The target is a CopY family transcriptional regulator.

Target sequence: MTTSNRQLTDLQQAIVDFIWKAGPSTAEQVRAGLAPKYELKDSTIRTLLRRLEDRDYLTHTVDGKVFVYRASVPPRSLAARSVQQIIERFWSGSAEQFLAGMVDEQVLTPAQIRKLAARVKNRK

Starting antibody Fv, with heavy (H:) and light (L:) chains each numbered sequentially: VH: QVQLVQSGAEVKKPGASVKVSCKGSGYTFANFYMHWVRQAPGQRLEWIGEIDLENGETKYNQKFKGRVTLTVDISASTAYMELSSLRSEDTAVYYCAREKDLRGYLAFDIWGQGTLVTVSS VL: DVVMTQSPLSLPVTPGEPASISCRSSQSLLDENGINQLNWYLQKPGQSPQLLIYGAFIRASGVPDRFSGSGSGTDFTLKISRVEAEDVGVYYCMQSHYIPFTFGQGTKVEIK

A model of the two together, with the target as the first chain:
Amino acid sequence: MTTSNRQLTDLQQAIVDFIWKAGPSTAEQVRAGLAPKYELKDSTIRTLLRRLEDRDYLTHTVDGKVFVYRASVPPRSLAARSVQQIIERFWSGSAEQFLAGMVDEQVLTPAQIRKLAARVKNRK
Amino acid sequence: QVQLVQSGAEVKKPGASVKVSCKGSGYTFANFYMHWVRQAPGQRLEWIGEIDLENGETKYNQKFKGRVTLTVDISASTAYMELSSLRSEDTAVYYCAREKDLRGYLAFDIWGQGTLVTVSS
Amino acid sequence: DVVMTQSPLSLPVTPGEPASISCRSSQSLLDENGINQLNWYLQKPGQSPQLLIYGAFIRASGVPDRFSGSGSGTDFTLKISRVEAEDVGVYYCMQSHYIPFTFGQGTKVEIK
Repeated sequence: MTTSNRQLTDLQQAIVDFIWKAGPSTAEQVRAGLAPKYELKDSTIRTLLRRLEDRDYLTHTVDGKVFVYRASVPPRSLAARSVQQIIERFWSGSAEQFLAGMVDEQVLTPAQIRKLAARVKNRK
Repeated sequence: QVQLVQSGAEVKKPGASVKVSCKGSGYTFANFYMHWVRQAPGQRLEWIGEIDLENGETKYNQKFKGRVTLTVDISASTAYMELSSLRSEDTAVYYCAREKDLRGYLAFDIWGQGTLVTVSS
Repeated sequence: DVVMTQSPLSLPVTPGEPASISCRSSQSLLDENGINQLNWYLQKPGQSPQLLIYGAFIRASGVPDRFSGSGSGTDFTLKISRVEAEDVGVYYCMQSHYIPFTFGQGTKVEIK
């Protein structure tokens, strides 16, 4: 038997999806944005937001007396950690060697590397 | 400060029952699963079961089926493990542990200090 | 039940030298979301276990970067790049993919 019962419910997923798409949101903005598919009491939405935060799907900041929720780092962080394992295993932990290897294996082009370098340089 | 504080050591005779408490503080108690794990002298850690503190649903290691009961008093922020029909091989340190769900990664991030239960004739 | 097998079971080390601990599971720990549900815990003498690594390779908060985890599926490794005196204790792997959750036998790391 697996631990699959830790999955988000449809409602919990809808809350996370809303905040991800809309950006920083108050509890009232989330409640309004889920209507009419989900019509929730204020107390219910606040409880769900706190639980999602405790599970690291959301964070909040305080704007006056109001919590403003944001989606945490998206699932790309899982993919990035998997790539880090590949770099350690096959490229001795060297991102430079990894990127050079990707160019050598034609997974990446030199043009893509130059474009990325330009983007990093312009993000001052 | 997030912490789990367990009840004190117990000495029991075979056939008796024991109930160990685990009080959480510094966080929203009901938002997390609570797990119980034991460690007999010189042995590996052994998972006993889990309870969803929000709704009271439990899952048990089949090894303990019929002898273990996990409960919660949400208003007291306290979880309980009761083990019945004690045997000498149940002598162990019993831990409660909070499950942290980090977007699908499941780990025990906070552990109680442990409760020694000694079963002797 | 998923059987977790650690090696070595005893690991005397010289401070400043690397250490490596292997953990193998009898079933794949890769879940449907692409997560390896494999944790590493350290139990220092007289203490409760503490989380070191989750998701096979992610360091828990406050864990020094000399600790690293790797592996996927059924074969996992914990490495300590330079062992320090405070690293002594028993290291356990645990799988959290299948009920019941199961632990390895433990690897006792001690200064020789």

All structures and changes in binding described here are computed predictions, not measurements.

## Design 1

The substitutions are E to W at position H:50 and R to M at position H:103. The starting design cannot be placed reliably on the target, so its contacts are unknown. According to the prediction, the variant binds worse than the starting design, which remains the best so far. The variant's placement is also uncertain. Both substitutions remove a charge, but no contacts explain the loss.

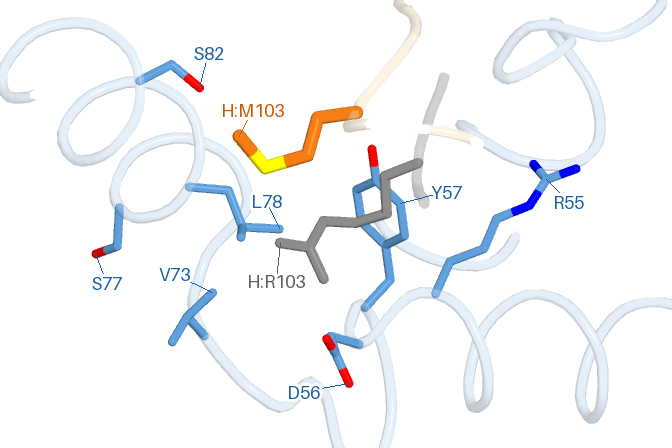
R to M at position H:103 with target R55, D56, Y57 and V73, showing the old side chain in gray, the new one in orange and target residues in blue. The close-ups each come from a single predicted structure, whose polar contacts are dashed; a bond that most other predictions lack is treated as absent in the text.

## Design 2

R to F at position H:103, in CDR-H3, accompanies I to L at position L:58, in CDR-L2. Neither original residue has known partners. The pair is predicted to be affinity-reducing and is dropped. No dependable binding mode emerges. Exchanging a cation for an aromatic ring is the larger chemical change, although its effect is not isolated.

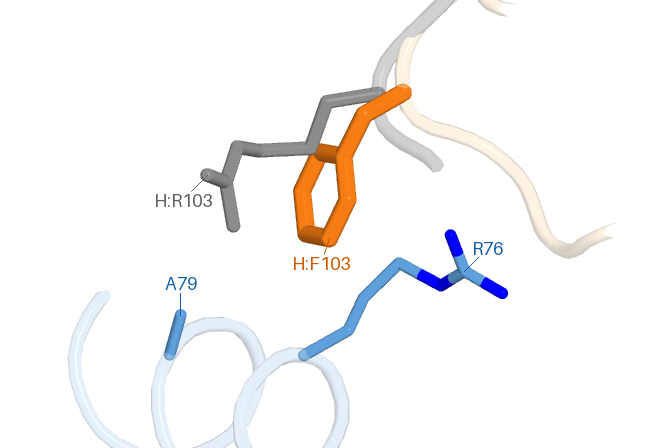
R to F at position H:103 with target R76 and A79, the old binder superposed on the new pose.

## Design 3

This design combines F to T at position H:32 with D to I at position H:52, both without established contacts. Its computed affinity trails that of the best design so far. CDR-H1 loses a ring and CDR-H2 a carboxylate, but the complex is too uncertain to show which matters.

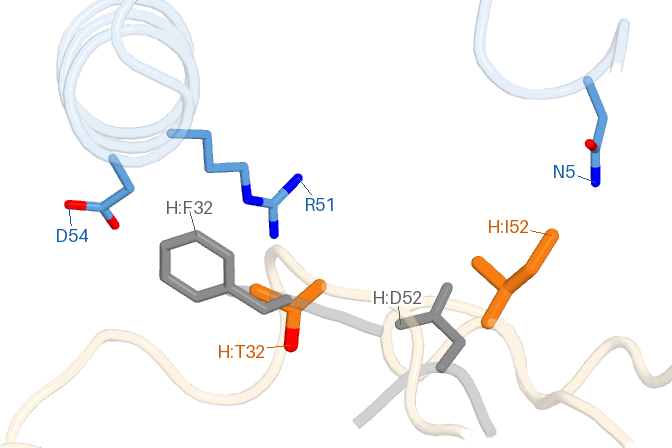
F to T at position H:32 and D to I at position H:52, with target N5, R51 and D54.

## Design 4

T to D at position H:28 is paired with G to F at position L:34. What the original residues touch is unresolved. According to the prediction, the variant binds about as well as the best design so far, and it is not carried forward. The Fv can now be placed: H:D28 forms a salt bridge with target R51, while L:F34 makes no persistent contact. A complementary charge pair thus need not bring a net gain.

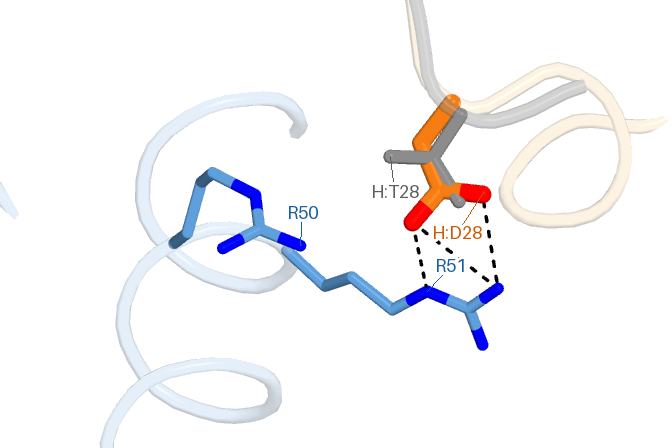
T to D at position H:28 with target R50 and R51, the old binder superposed on the new pose.

## Design 5

The substitutions are Y to F at position H:105 and F to L at position L:57, replacing aromatic residues whose partners are undetermined. The pair is predicted to be roughly affinity-neutral, so the starting design stays. H:F105 rests against target L78, and L:L57 has no stable partner. Phenylalanine suits a leucine neighbor, but the match gives no clear advantage here.

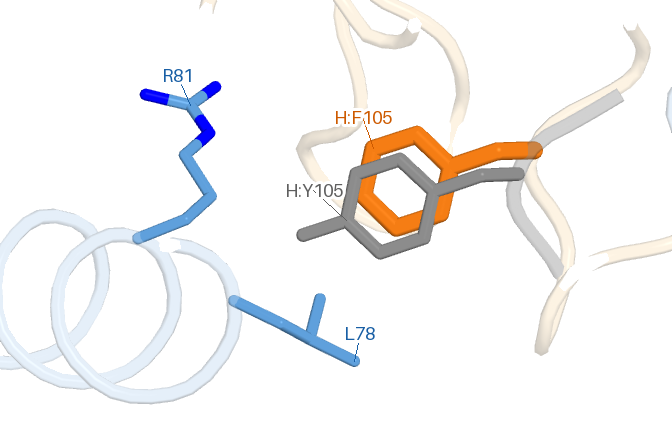
Y to F at position H:105, with target L78 and R81.

## Design 6

N to S at position H:31 accompanies R to L at position H:103, again with no known prior contacts. The modelled affinity falls below that of the best design so far. One polar side chain shortens and a charged one becomes hydrophobic, but without a trustworthy pose the cause remains open.

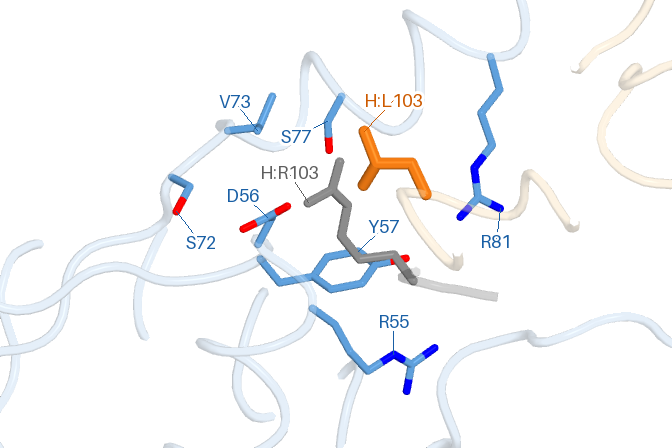
R to L at position H:103, with target R55, D56, Y57 and S72.

## Design 7

Two tyrosines with unassigned contacts change: Y to F at position H:33 and Y to P at position H:105. The variant is predicted to bind worse than the best design so far, and its orientation is unresolved. The missing hydroxyl at H:33 or proline's constraint on the CDR-H3 backbone could contribute.

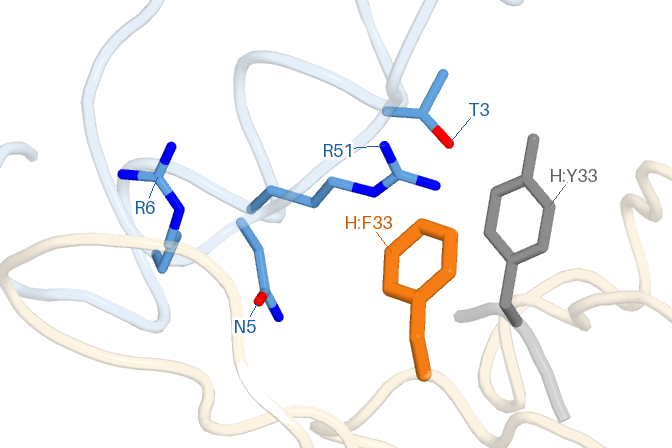
Y to F at position H:33, with target T3, N5, R6 and R51.

## Design 8

This design carries K to N at position H:100 and N to F at position L:33. The earlier interactions of both are unknown. The computed effect is affinity-reducing, and neither substitution is kept. CDR-H3 loses a positive charge and CDR-L1 gains hydrophobic bulk, but no reliable contacts distinguish these explanations.

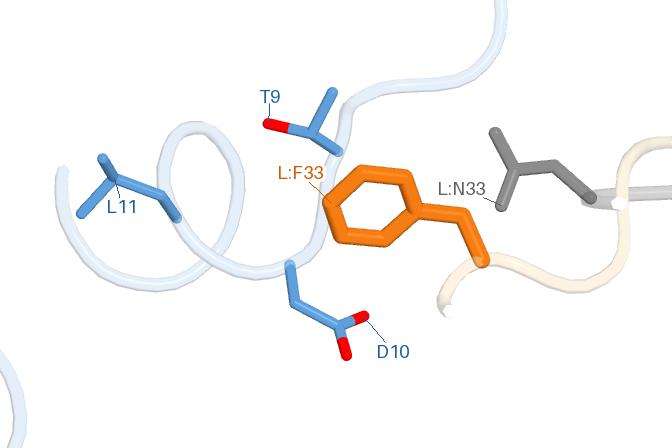
N to F at position L:33, with target T9, D10 and L11.

## Design 9

F to K at position H:32 joins F to L at position L:57, with neither phenylalanine's partners defined. The predicted affinity trails that of the best design so far, and no credible pose results. Because L:L57 also occurs in the roughly neutral design 5, suspicion falls on H:K32, although the differing companion substitutions prevent a firm assignment.

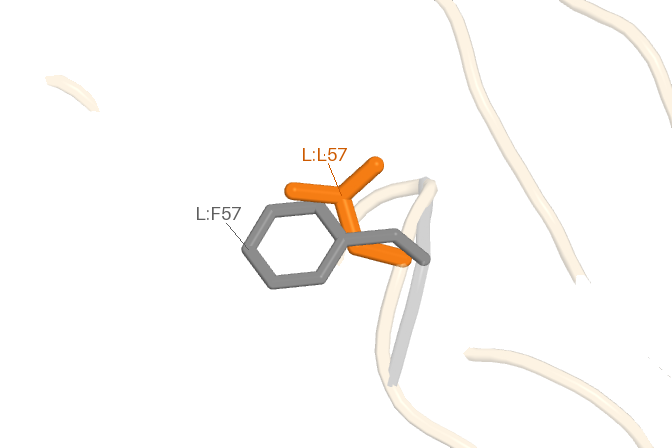
F to L at position L:57, the old binder superposed on the new pose, with no target residue near enough to draw.

## Design 10

The substitutions are Y to W at position H:33 and L to H at position H:106, both at sites of undetermined contact. According to the prediction, the variant binds worse than the best design so far, still the starting design. A larger ring at H:33 or a polar one at H:106 may fit poorly, but the structure is too doubtful to tell.

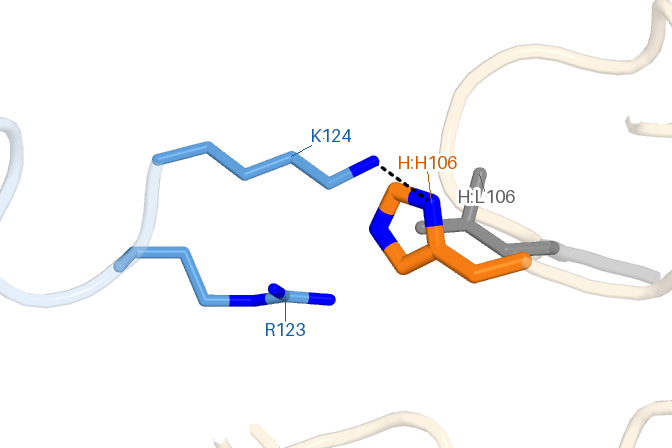
L to H at position H:106 with target R123 and K124, the old binder superposed on the new pose.

## Design 11

E to K at position L:32 is combined with I to L at position L:58. Neither original residue has known partners. The pair is predicted to be affinity-enhancing and becomes the best design so far. L:K32 makes no lasting contact, while L:L58 grazes target S77 and L78. These sparse contacts do not explain the gain. Leucine's shape may help, but it does not ensure improvement, as design 2 shows.

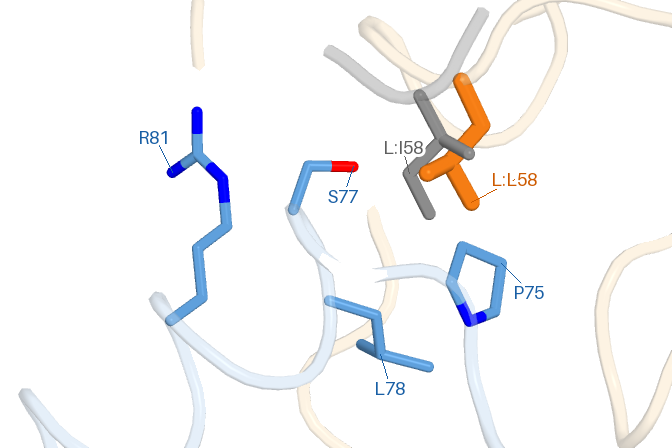
I to L at position L:58, with target P75, S77, L78 and R81.

## Design 12

Design 11 receives F to M at position H:32 and L to G at position L:58. Beforehand, H:F32 lies against target D54, and L:L58 brushes target S77 and L78. The computed affinity probably trails that of the best design so far, which is retained. H:M32 has no steady contact, and neighboring H:N31 loses its packing against target R51, whereas L:G58 keeps the marginal contacts of leucine. The ring at H:32 may help seat CDR-H1, consistent with the predicted losses in designs 3 and 9.

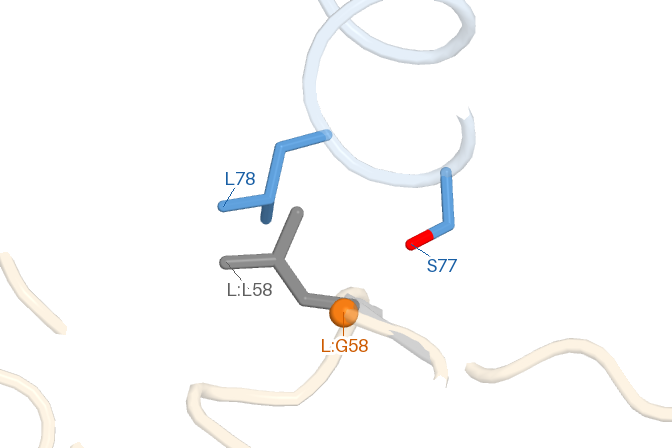
L to G at position L:58 with target S77 and L78, the old binder superposed on the new pose.

## Design 13

The substitutions are R to F at position H:103 and L to S at position H:106. In design 11, H:R103 lies against target D56 and Y57 and hydrogen-bonds to the backbone of target S72, while H:L106 contacts target R6. According to the prediction, the variant binds far worse than the best design so far. It can no longer be placed reliably. Phenylalanine cannot supply arginine's hydrogen bond and serine offers little packing surface, so either change could undermine CDR-H3.

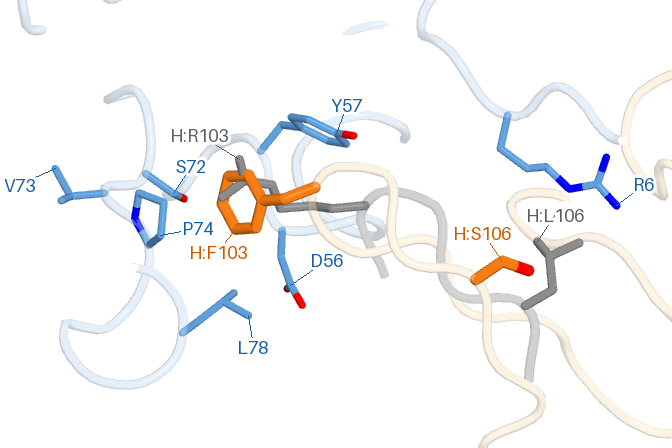
R to F at position H:103 and L to S at position H:106, with target R6, D56, Y57 and S72.

## Design 14

R to K at position H:103 accompanies L to H at position H:106. The outgoing arginine touches target D56, Y57 and S72, and the leucine touches target R6. The pair is predicted to be strongly affinity-reducing, and design 11 stays. The binding mode again becomes uncertain. Positive charge at H:103 is insufficient in this pairing, suggesting a need for arginine's flat guanidinium group, a nonpolar residue at H:106, or both.

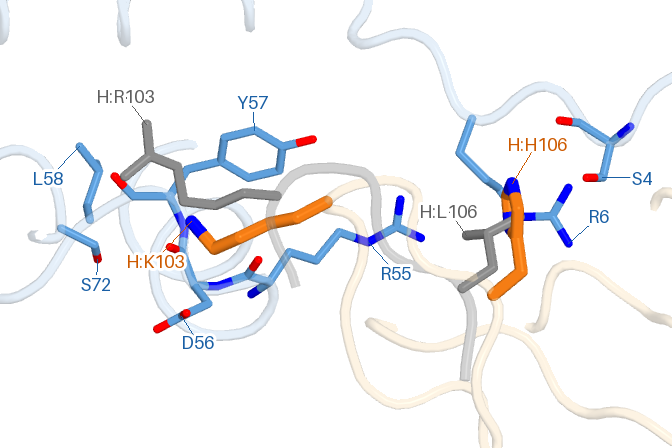
R to K at position H:103 and L to H at position H:106 with target R6, D56, Y57 and S72, the variant superposed on the earlier design's pose.

## Design 15

L to D at position H:102 is paired with K to E at position L:32, which restores the starting residue. H:L102 rests against target D56, and L:K32 has no stable partner. The predicted affinity far exceeds that of the best design so far, and both substitutions are carried forward.

L:E32 hydrogen-bonds to target Q7. H:D102 still contacts target D56, bringing like charges together, but H:K100 gains a salt bridge with that aspartate and a hydrogen bond to the backbone of target D54. The new polar contacts plausibly outweigh the repulsion, although neither substitution can be credited alone. Lysine at L:32 appears dispensable despite its presence in design 11.

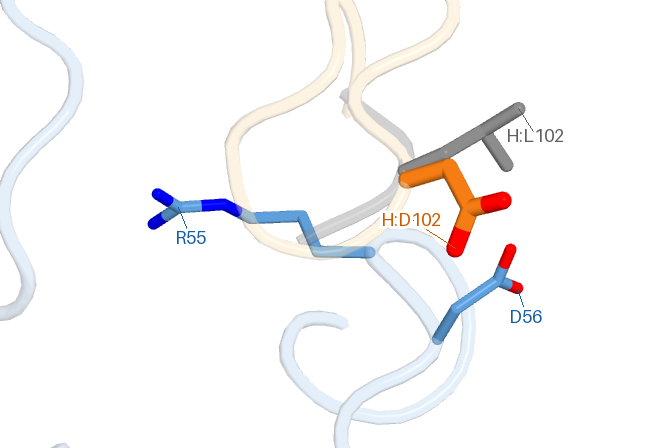
L to D at position H:102, with target R55 and D56.

## Design 16

The substitutions are D to S at position H:102 and H to Y at position L:97. H:D102 sits against the like-charged target D56, while L:H97 contacts target T3 and hydrogen-bonds through its backbone to target S4. According to the prediction, the variant binds better than the best design so far, and both substitutions are kept.

H:S102 preserves the packing against target D56 and adds a hydrogen bond to it. The pose shifts, with L:Y97 resting on target T2 and its backbone bonding to target T3. H:Y33 gains a hydrogen bond to target N5, and H:K59 and H:R103 gain packing against target M1 and V73, respectively. H:Y105 and L:F57 lose contact with target L78, as does L:Q27 with target M1. Relief of charge repulsion and a better fit to the target's N terminus are both plausible causes, and they cannot be separated.

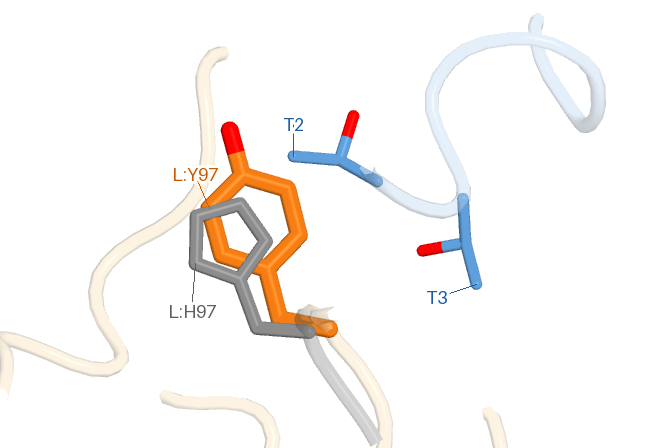
H to Y at position L:97 with target T2 and T3, the old binder superposed on the new pose.

## Overall design and interface preferences

Design 16 is the best overall, with far better predicted binding than the starting design and an interface modelled with moderate confidence. Its net substitutions are L to S at position H:102, I to L at position L:58 and H to Y at position L:97.

Final sequence: VH: QVQLVQSGAEVKKPGASVKVSCKGSGYTFANFYMHWVRQAPGQRLEWIGEIDLENGETKYNQKFKGRVTLTVDISASTAYMELSSLRSEDTAVYYCAREKDSRGYLAFDIWGQGTLVTVSS VL: DVVMTQSPLSLPVTPGEPASISCRSSQSLLDENGINQLNWYLQKPGQSPQLLIYGAFLRASGVPDRFSGSGSGTDFTLKISRVEAEDVGVYYCMQSYYIPFTFGQGTKVEIK

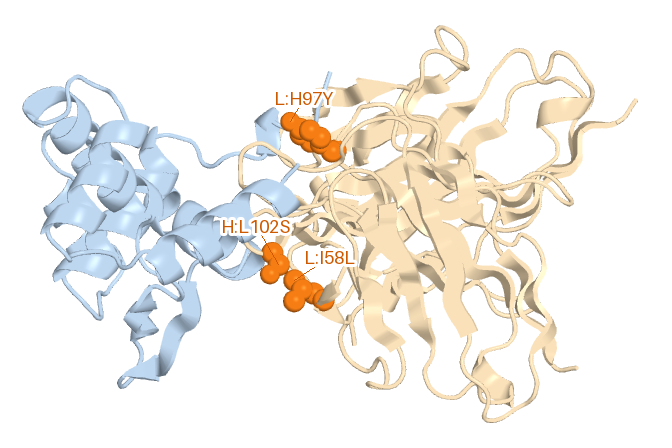
The final complex, with the target in pale blue, the binder in pale orange and side chains that differ from the start as orange spheres.

The predictions favor a binder that engages both the target's N terminus, M1 to Q7, and its helix and loop from R51 to Y57. Acidic side chains suit the target's arginines: H:E50 and H:E99 pair with R6, H:E54 with R51, and H:D101 with R55. Target D56 instead favors cations and hydrogen-bond donors, namely lysine at H:100, arginine at H:103 and a small, neutral serine at H:102. Target D54 is met by a hydrogen bond from H:N31 and packing from the aromatic H:F32.

Along the target's N terminus, the predictions favor backbone hydrogen bonds from L:S96, L:Y97 and L:I99, supported by aromatic or aliphatic packing from L:Y97, L:Y98, L:I99, L:F101 and H:L106. Polar side chains complete the site, with H:Y33 bonding to target N5 and L:E32 to target S4 and Q7. Packing against target L78 appears less important.

The predictions argue most strongly against replacing H:R103 and H:L106 together. They also disfavor the tested designs that alter H:F32, H:Y33, H:E50 or H:K100, and suggest avoiding an acid beside target D56 where a neutral donor fits. Because every design changes two residues at once, these preferences for individual positions remain inferences.